Minibinder variants against a Salipiger HIT family protein

The target is a histidine triad (HIT) family protein from Salipiger.

Target sequence: MQPDCLFCDISRGRSLADVVFQDRRFIAFADRAPIRPGHLQIVPRTHVACFDELAPPLAGGLIRLGQRLAKVLKAEYRVDRVGFVLTGNDVPHVHAHLIPMHESTDITSRRYIPLDEVPFHPPEPVPREALAETAERLRARLAACETAA

Starting binder sequence: SMTIEEFYREESRAWIKAWVAKQEGVFTVIWISPEGEEETEIYNHEQMVEKIAKMSDKLFDDFDDGFYEFLASKQPKHNYIIYVPLQ

Co-folded model of the target and the binder:
Amino acid sequence: MQPDCLFCDISRGRSLADVVFQDRRFIAFADRAPIRPGHLQIVPRTHVACFDELAPPLAGGLIRLGQRLAKVLKAEYRVDRVGFVLTGNDVPHVHAHLIPMHESTDITSRRYIPLDEVPFHPPEPVPREALAETAERLRARLAACETAA
Amino acid sequence: SMTIEEFYREESRAWIKAWVAKQEGVFTVIWISPEGEEETEIYNHEQMVEKIAKMSDKLFDDFDDGFYEFLASKQPKHNYIIYVPLQ
């Protein structure tokens, strides 16, 4: 638990949230500035800064809760798709967004992510050979992690 | 078919047992009643694995919460102190 973490405070009832679901491991609440009606955040109650630091059962639980709530959002908002997005480090506590998508460009359009909060960097083409070298380095590093485990 | 809760619990029991089995040293588990009373138990890794396997689902849920808080605290490997508030 971190005393200066908004999501820890929400999990402990120290900060107000419009809770939609909670159990011993997770709390899901309505986003105060929703991209679309029904936009939720899901956070683990345990303070873990980065997604890759979640123990595997918590990471799996997060995804399964997202599936369950996405079904609820589809029924309530009559959408064909719900976006599930793990965002950056504005709050260093793992949080996922669930966003009902009414249009095919929802949540991927620049107009739903303010430019001054997320800098846009046009992708530069990468030569095929450089990509192959990157893939080889990553395969080797991944293999080394499996051997050390 | 299994509920999401049951599936999570089975995965978590298995993962925690495997993690414990890889550690050296002893595990101090401090059980905290709703009234705040503490009971301390000390287990070696084999005893801890057996305890986790035999916990009722209700007790395991409390232990599970405390265990992942302990992991997030990143205690040194020689210092396995797990606080478990009971519900």
């Amino acid at each position: 638990m971190q005393p200066d973490c908004l999501f820890c405070d929400i999990s402990r009832g120290r900060s107000l949230a419009d809770v939609v679901f909670q159990d011993r491991r997770f709390i899901a609440f309505a986003d105060r500035a929703p991209i679309r009606p029904g936009h939720l955040q899901i956070v683990p109650r345990t303070h873990v800064a980065c997604f890759d630091e979640l123990a595997p059962p918590l990471a799996g639980g997060l995804i399964r809760l997202g599936q369950r709530l996405a079904k609820v959002l589809k029924a309530e908002y009559r959408v064909d798709r719900v976006g599930f997005v793990l965002t950056g480090n504005d709050v260093p506590h793992v949080h996922a967004h669930l966003i009902p998508m009414h249009e095919s460009t929802d949540i991927t359009s620049r107009r739903y992510i303010p430019l001054d909060e997320v800098p846009f960097h046009p992708p530069e083409p990468v030569p095929r050979e450089a990509l192959a070298e990157t893939a080889e380095r990553l395969r080797a590093r991944l293999a080394a992690c499996e051997t050390a485990a | 078919s299994m509920t999401i809760e049951e599936f999570y619990r089975e995965e978590s029991r298995a993962w925690i047992k495997a993690w414990v089995a890889k550690q050296e040293g002893v595990f101090t588990v401090i059980w905290i009643s709703p009234e705040g009373e503490e009971e301390t138990e000390i287990y070696n890794h084999e005893q801890m694995v057996e305890k986790i396997a035999k916990m009722s689902d209700k007790l395991f849920d409390d232990f599970d919460d405390g265990f992942y808080e302990f992991l997030a605290s990143k205690q040194p490997k020689h210092n396995y102190i797990i606080y478990v508030p009971l519900q």

All structures and outcomes here are computed predictions, unverified by measurement.

The first step puts tyrosine in place of Glu5, a residue of the binder's helix 1 that forms a salt bridge with target Arg25 and lies near the like-charged target Asp23. The predicted call is worse, so the starting design remains the incumbent. The variant cannot be placed reliably on the target. Losing the salt bridge may cost more than relieving the repulsion saves.

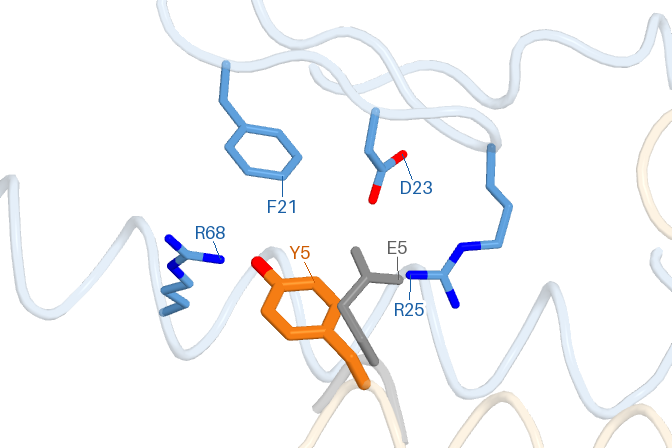
Tyrosine (orange) in place of Glu5 (gray), overlaid on the earlier pose, with target Phe21, Asp23, Arg25 and Arg68 in blue. The close-ups each come from a single predicted structure, whose polar contacts are dashed; the text follows the consensus of the predictions, so the two can differ.

Next comes leucine in place of Glu11, also in helix 1, which grazes target Pro57. Modelled against the target, this variant shows a loss in affinity and is set aside. No dependable pose emerges, so contacts cannot explain the loss.

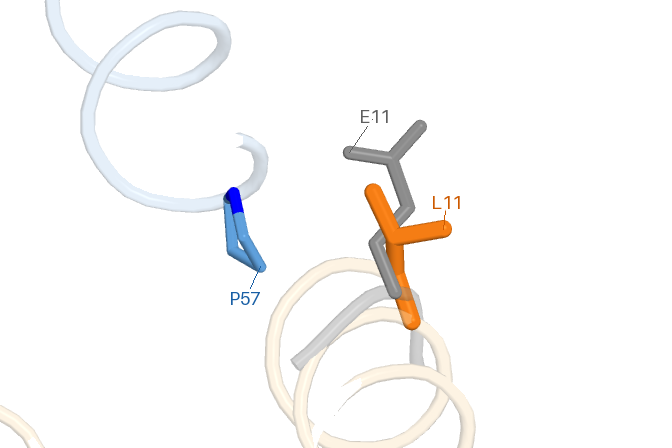
Leucine in place of Glu11, beside target Pro57.

In a binder loop, histidine goes in place of Lys74, which only just reaches target Glu53. With this change, predicted binding appears diminished, and the incumbent stands. The variant's position on the target is uncertain, but a mostly neutral histidine would plausibly attract the glutamate less than lysine does.

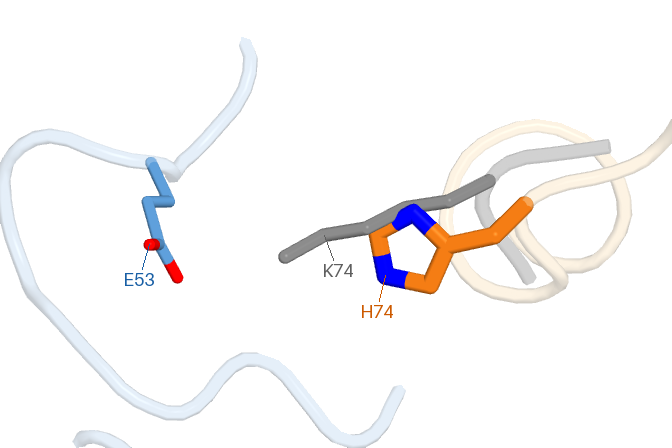
Histidine in place of Lys74, near target Glu53.

The next change is glutamate in place of Asp64, a helix 3 residue in faint contact with target Arg25. It reads as a predicted gain for binding, and the variant becomes the incumbent. Glu64 still only brushes Arg25, so its own contacts do not explain the gain. Elsewhere, binder Tyr8 leaves target Arg25 and Pro57 for target Arg64, while binder Phe7 loses contact with that arginine.

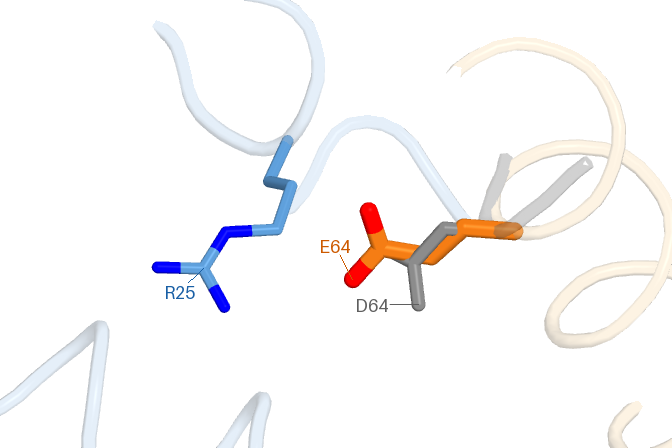
Glutamate in place of Asp64, near target Arg25.

Back in helix 1, glutamate goes in place of Tyr8, which now rests against target Arg64 and hydrogen-bonds to it. The call here is that predicted binding is sharply up, and Glu8 joins Glu64 in the incumbent. The new side chain lies against target Arg25 and Arg64 and forms salt bridges with both. A negative charge probably suits this pair of positive groups far better than a neutral ring.

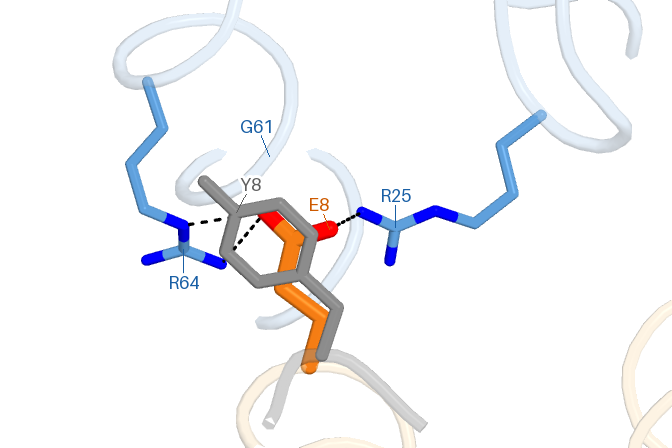
Glutamate in place of Tyr8, among target Arg25, Gly61 and Arg64.

The following step tries aspartate in place of Glu8, the residue bridging those two arginines. The predicted call is worse, and Glu8 stays. Aspartate keeps both salt bridges but no longer packs against target Arg64. Being one methylene shorter, it seems to supply the charge without the same fit.

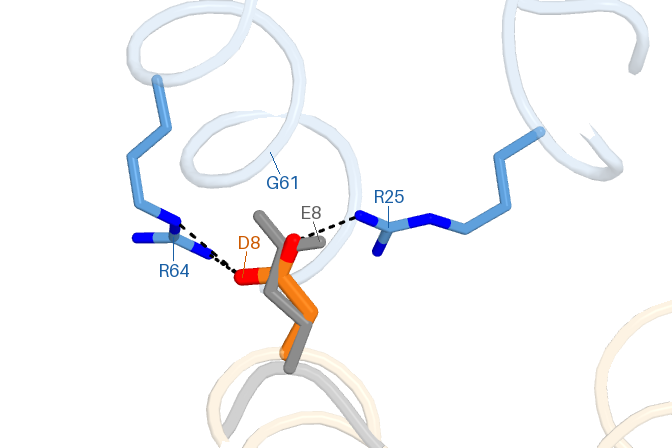
Aspartate in place of Glu8, among target Arg25, Gly61 and Arg64.

Two helix 3 changes come together: glutamate in place of Asp61 and threonine in place of Asp65. Both aspartates sit against target Arg24 and pair with its charge, and Asp61 also makes a backbone hydrogen bond to it. Modelled against the target, the variant gains affinity, and both changes enter the incumbent. Glu61 retains the packing and salt bridge without the hydrogen bond, while Thr65 hardly meets Arg24. Less crowding of acids around one arginine may help, but neither change can be credited alone.

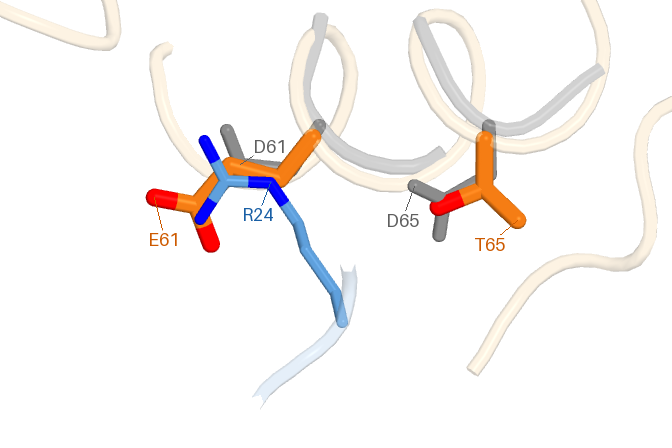
Glutamate in place of Asp61 and threonine in place of Asp65, around target Arg24.

On this background, tyrosine goes in place of Glu8, the partner of target Arg25 and Arg64. In its presence, predicted binding appears greatly diminished, so the incumbent holds. The ring touches both arginines but cannot form salt bridges, which is the likely cause. Binder Glu11 also loses its packing against target Pro57, and binder Glu5 comes close to the like charge of target Asp23.

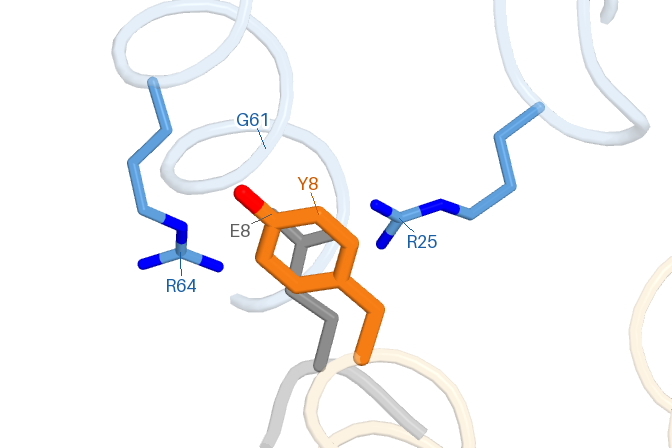
Tyrosine in place of Glu8, with target Arg25, Gly61 and Arg64.

Another step pairs aspartate in place of Glu8, at the two target arginines, with threonine in place of Glu69, a helix 3 residue that lies against target Thr46 and hydrogen-bonds to it. The pair amounts to a predicted loss for binding, and neither is kept. Asp8 again holds its salt bridges but gives up packing against target Arg64, and Thr69 scarcely reaches Thr46. Binder Phe7 picks up target Arg64, while binder Glu11 slips from Pro57. Shorter reach at either changed position could contribute.

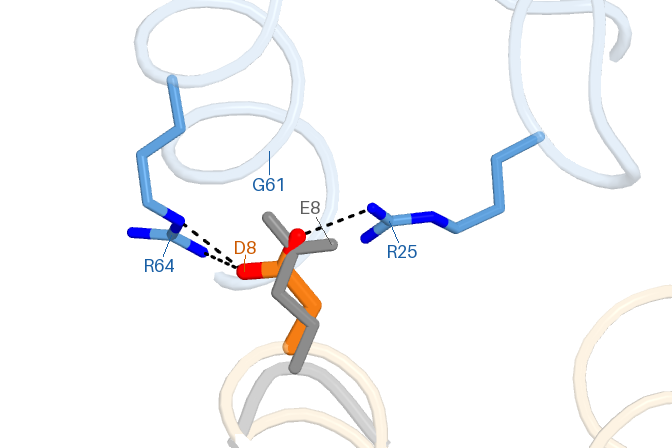
Aspartate in place of Glu8, one of two changes, with target Arg25, Gly61 and Arg64.

Next is aspartate in place of binder Glu64, which by now forms a salt bridge with target Arg24. The call is that predicted binding is down, and Glu64 remains. Aspartate makes the same bridge, but binder Glu8 loses its packing against target Arg25. The longer acid's advantage may therefore be indirect, arising from how the binder sits.

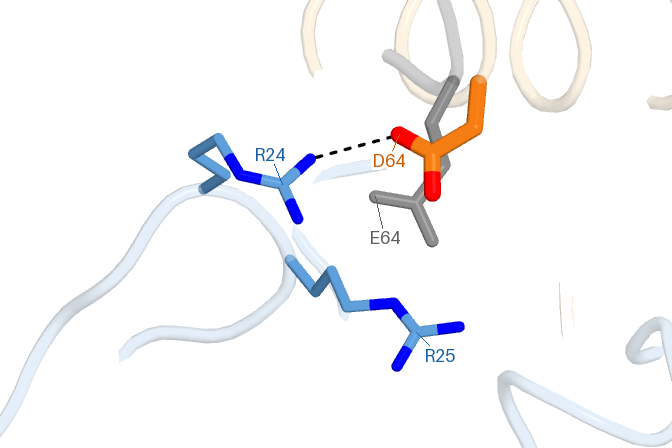
Aspartate in place of Glu64, near target Arg24 and Arg25.

Leucine in place of Ile4, a helix 1 residue with no consistent target contact, is combined with aspartate in place of Glu69, the partner of target Thr46. The predicted call is no real difference, and the incumbent is retained. Asp69 keeps the hydrogen bond without the packing, Leu4 grazes target Arg64, and binder Glu64 gains contact with target Arg25. Both changes may be tolerated, or their effects may cancel.

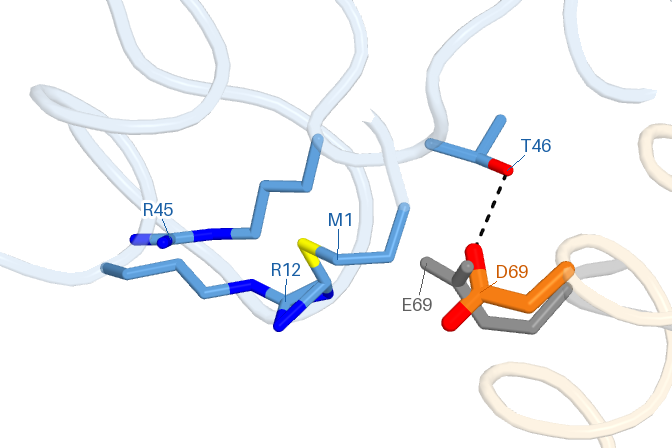
Aspartate in place of Glu69, with target Met1, Arg12, Arg45 and Thr46.

The next step puts lysine in place of Glu8, which pairs with target Arg25 and Arg64, and methionine in place of Glu64, which pairs with target Arg24. Modelled against the target, the variant shows a large loss in affinity and is dropped. It has no reliable bound arrangement. A positive lysine facing two arginines is a likely problem, though its effect cannot be separated from removing the second acid.

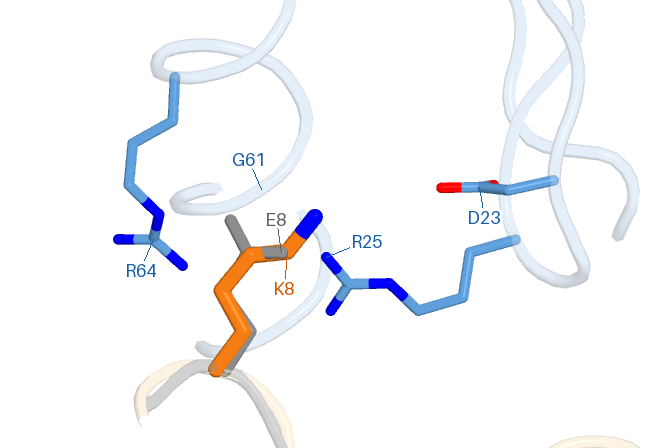
Lysine in place of Glu8, overlaid on the earlier pose, with target Asp23, Arg25, Gly61 and Arg64.

In helix 3, threonine goes in place of Tyr68, whose side chain covers target Ala55 and Leu58. With threonine present, predicted binding appears much weaker, and Tyr68 stays. Thr68 meets target Thr46 instead, while binder Glu8 and Glu11 lose their packing against Arg25 and Pro57, respectively. A small polar residue probably cannot cover this hydrophobic patch.

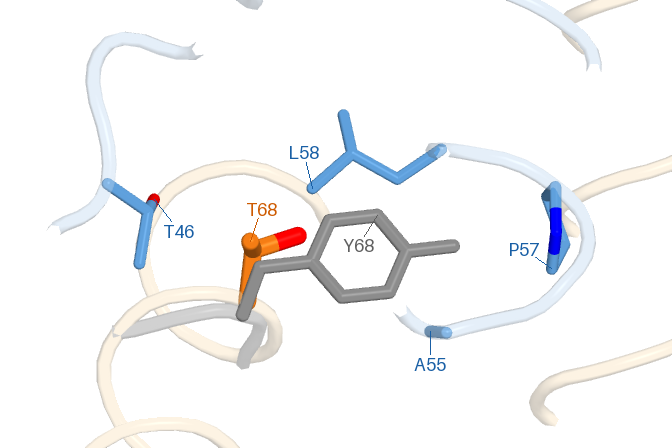
Threonine in place of Tyr68, with target Thr46, Ala55, Pro57 and Leu58.

Leucine then goes in place of Ser12, a helix 1 residue lightly touching target Pro57. This reads as a large predicted loss for binding, and the serine is kept. There is no trustworthy pose to inspect, but leucine may be too bulky where the helix passes the proline.

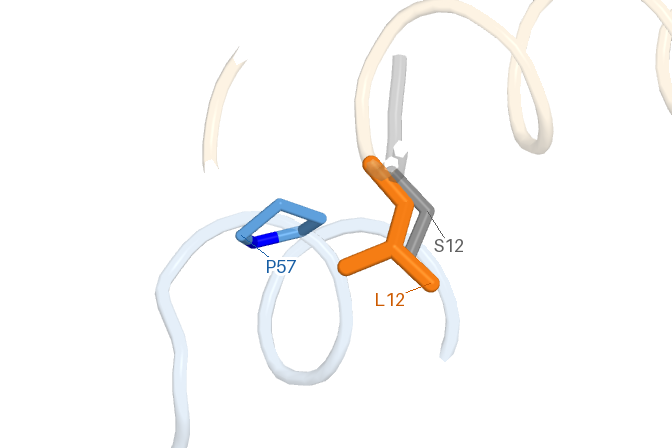
Leucine in place of Ser12, beside target Pro57.

Asparagine in place of Ser12, next to target Pro57, comes with glutamine in place of Glu61, which packs and pairs with target Arg24. The call is that predicted binding is far down, leaving the incumbent unchanged. Asn12 presses against Pro57, and neutral Gln61 touches Arg24 without a salt bridge. Binder Glu64 also loses its bridge to Arg24, although binder Asp62 gains one, and the binder's positive Lys58 draws near that arginine. Added bulk and lost charge could both matter.

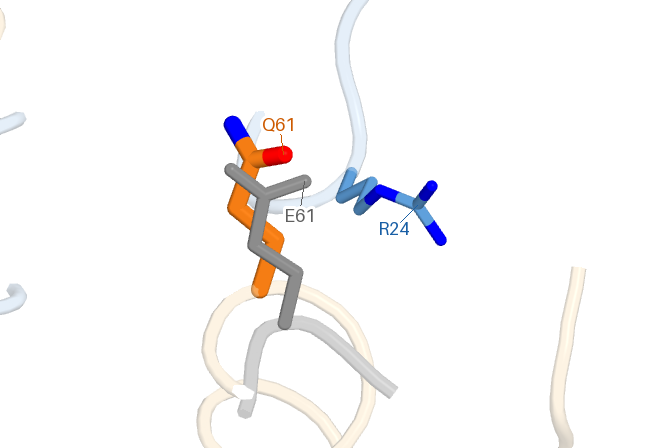
Glutamine in place of Glu61, beside target Arg24.

Another change is isoleucine in place of Tyr68, over target Ala55 and Leu58. The predicted call is far worse, and tyrosine is retained. Ile68 contacts target Thr46 and Leu58 but misses Ala55, and binder Glu8 and Glu11 lose packing as they do with Thr68. Hydrophobicity alone seems insufficient here: the ring's reach probably matters, and both replacements are beta-branched, which tends to suit helices less well.

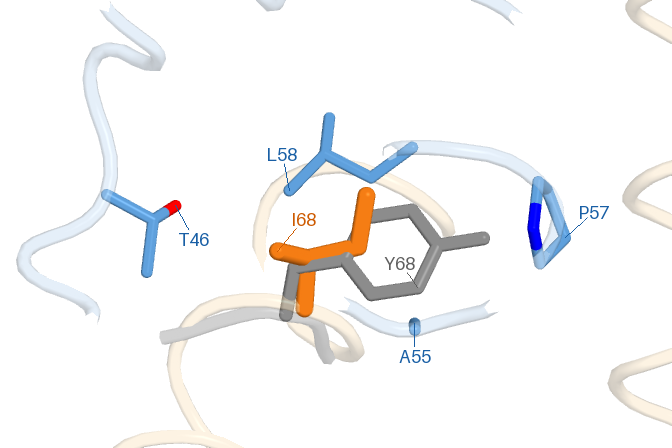
Isoleucine in place of Tyr68, with target Thr46, Ala55, Pro57 and Leu58.

Methionine goes in place of Ser12, at its glancing contact with target Pro57. Modelled against the target, this variant shows a large loss in affinity and is not kept. Met12 lies against target Pro57 and Leu58, while binder Tyr68 leaves Ala55 and picks up target Arg25 and Thr46. The added contact may come at the cost of displacing the tyrosine, consistent with limited room at position 12.

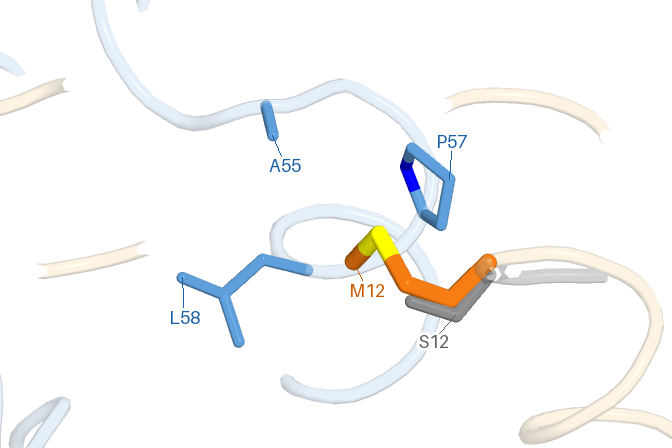
Methionine in place of Ser12, with target Ala55, Pro57 and Leu58.

Asparagine in place of Lys54, a helix 2 residue with no lasting target contact, accompanies aspartate in place of Glu64, a salt-bridge partner of target Arg24. With both present, predicted binding appears diminished, and the incumbent stands. Asn54 makes no lasting contact either. Asp64 bridges to both Arg24 and Arg25, yet binder Glu8 again loses its packing against Arg25. The resemblance to the single Asp64 variant suggests that the shorter acid is responsible.

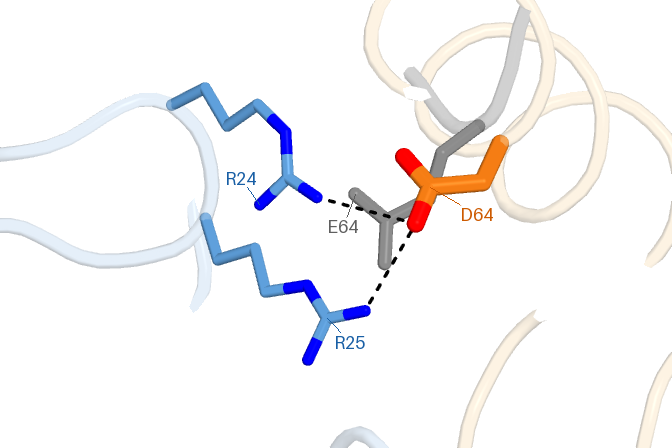
Aspartate in place of Glu64, one of two changes, with target Arg24 and Arg25.

The best design overall carries glutamate in place of Tyr8, Asp61 and Asp64, and threonine in place of Asp65. It is predicted to bind far better than the start, with a confidently modelled interface.

Final binder sequence: SMTIEEFEREESRAWIKAWVAKQEGVFTVIWISPEGEEETEIYNHEQMVEKIAKMSDKLFEDFETGFYEFLASKQPKHNYIIYVPLQ

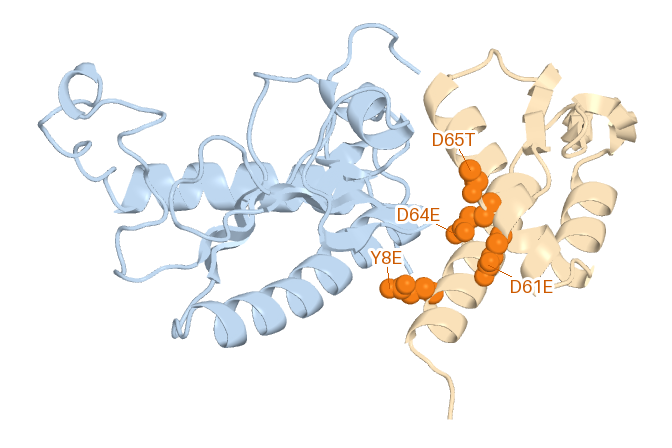
The final complex, with the target pale blue, the binder pale orange and the side chains that differ from the start as orange spheres.

The predictions favor a binder that meets this target's arginines with long acidic side chains. The clearest case is binder position 8, where glutamate pairs with target Arg25 and Arg64, aspartate does worse and tyrosine far worse. Binder Glu61 and Glu64 engage target Arg24, with glutamate preferred to aspartate at 64, while the gain from Glu61 and Thr65 is seen only for the pair. Around these, the predictions favor keeping binder Glu5, Glu11 against target Pro57 and Arg64, Lys74 opposite target Glu53, and probably an acid at 69 to hydrogen-bond with target Thr46.

The target's hydrophobic stretch from Ala55 to Leu58 is covered by binder Tyr68 and Trp15, though the tryptophan is never varied. Here the predictions favor a large aromatic at 68 and a small serine at 12. They argue against bulk at 12, smaller branched residues at 68, and neutral or positive replacements for the glutamates facing the arginines.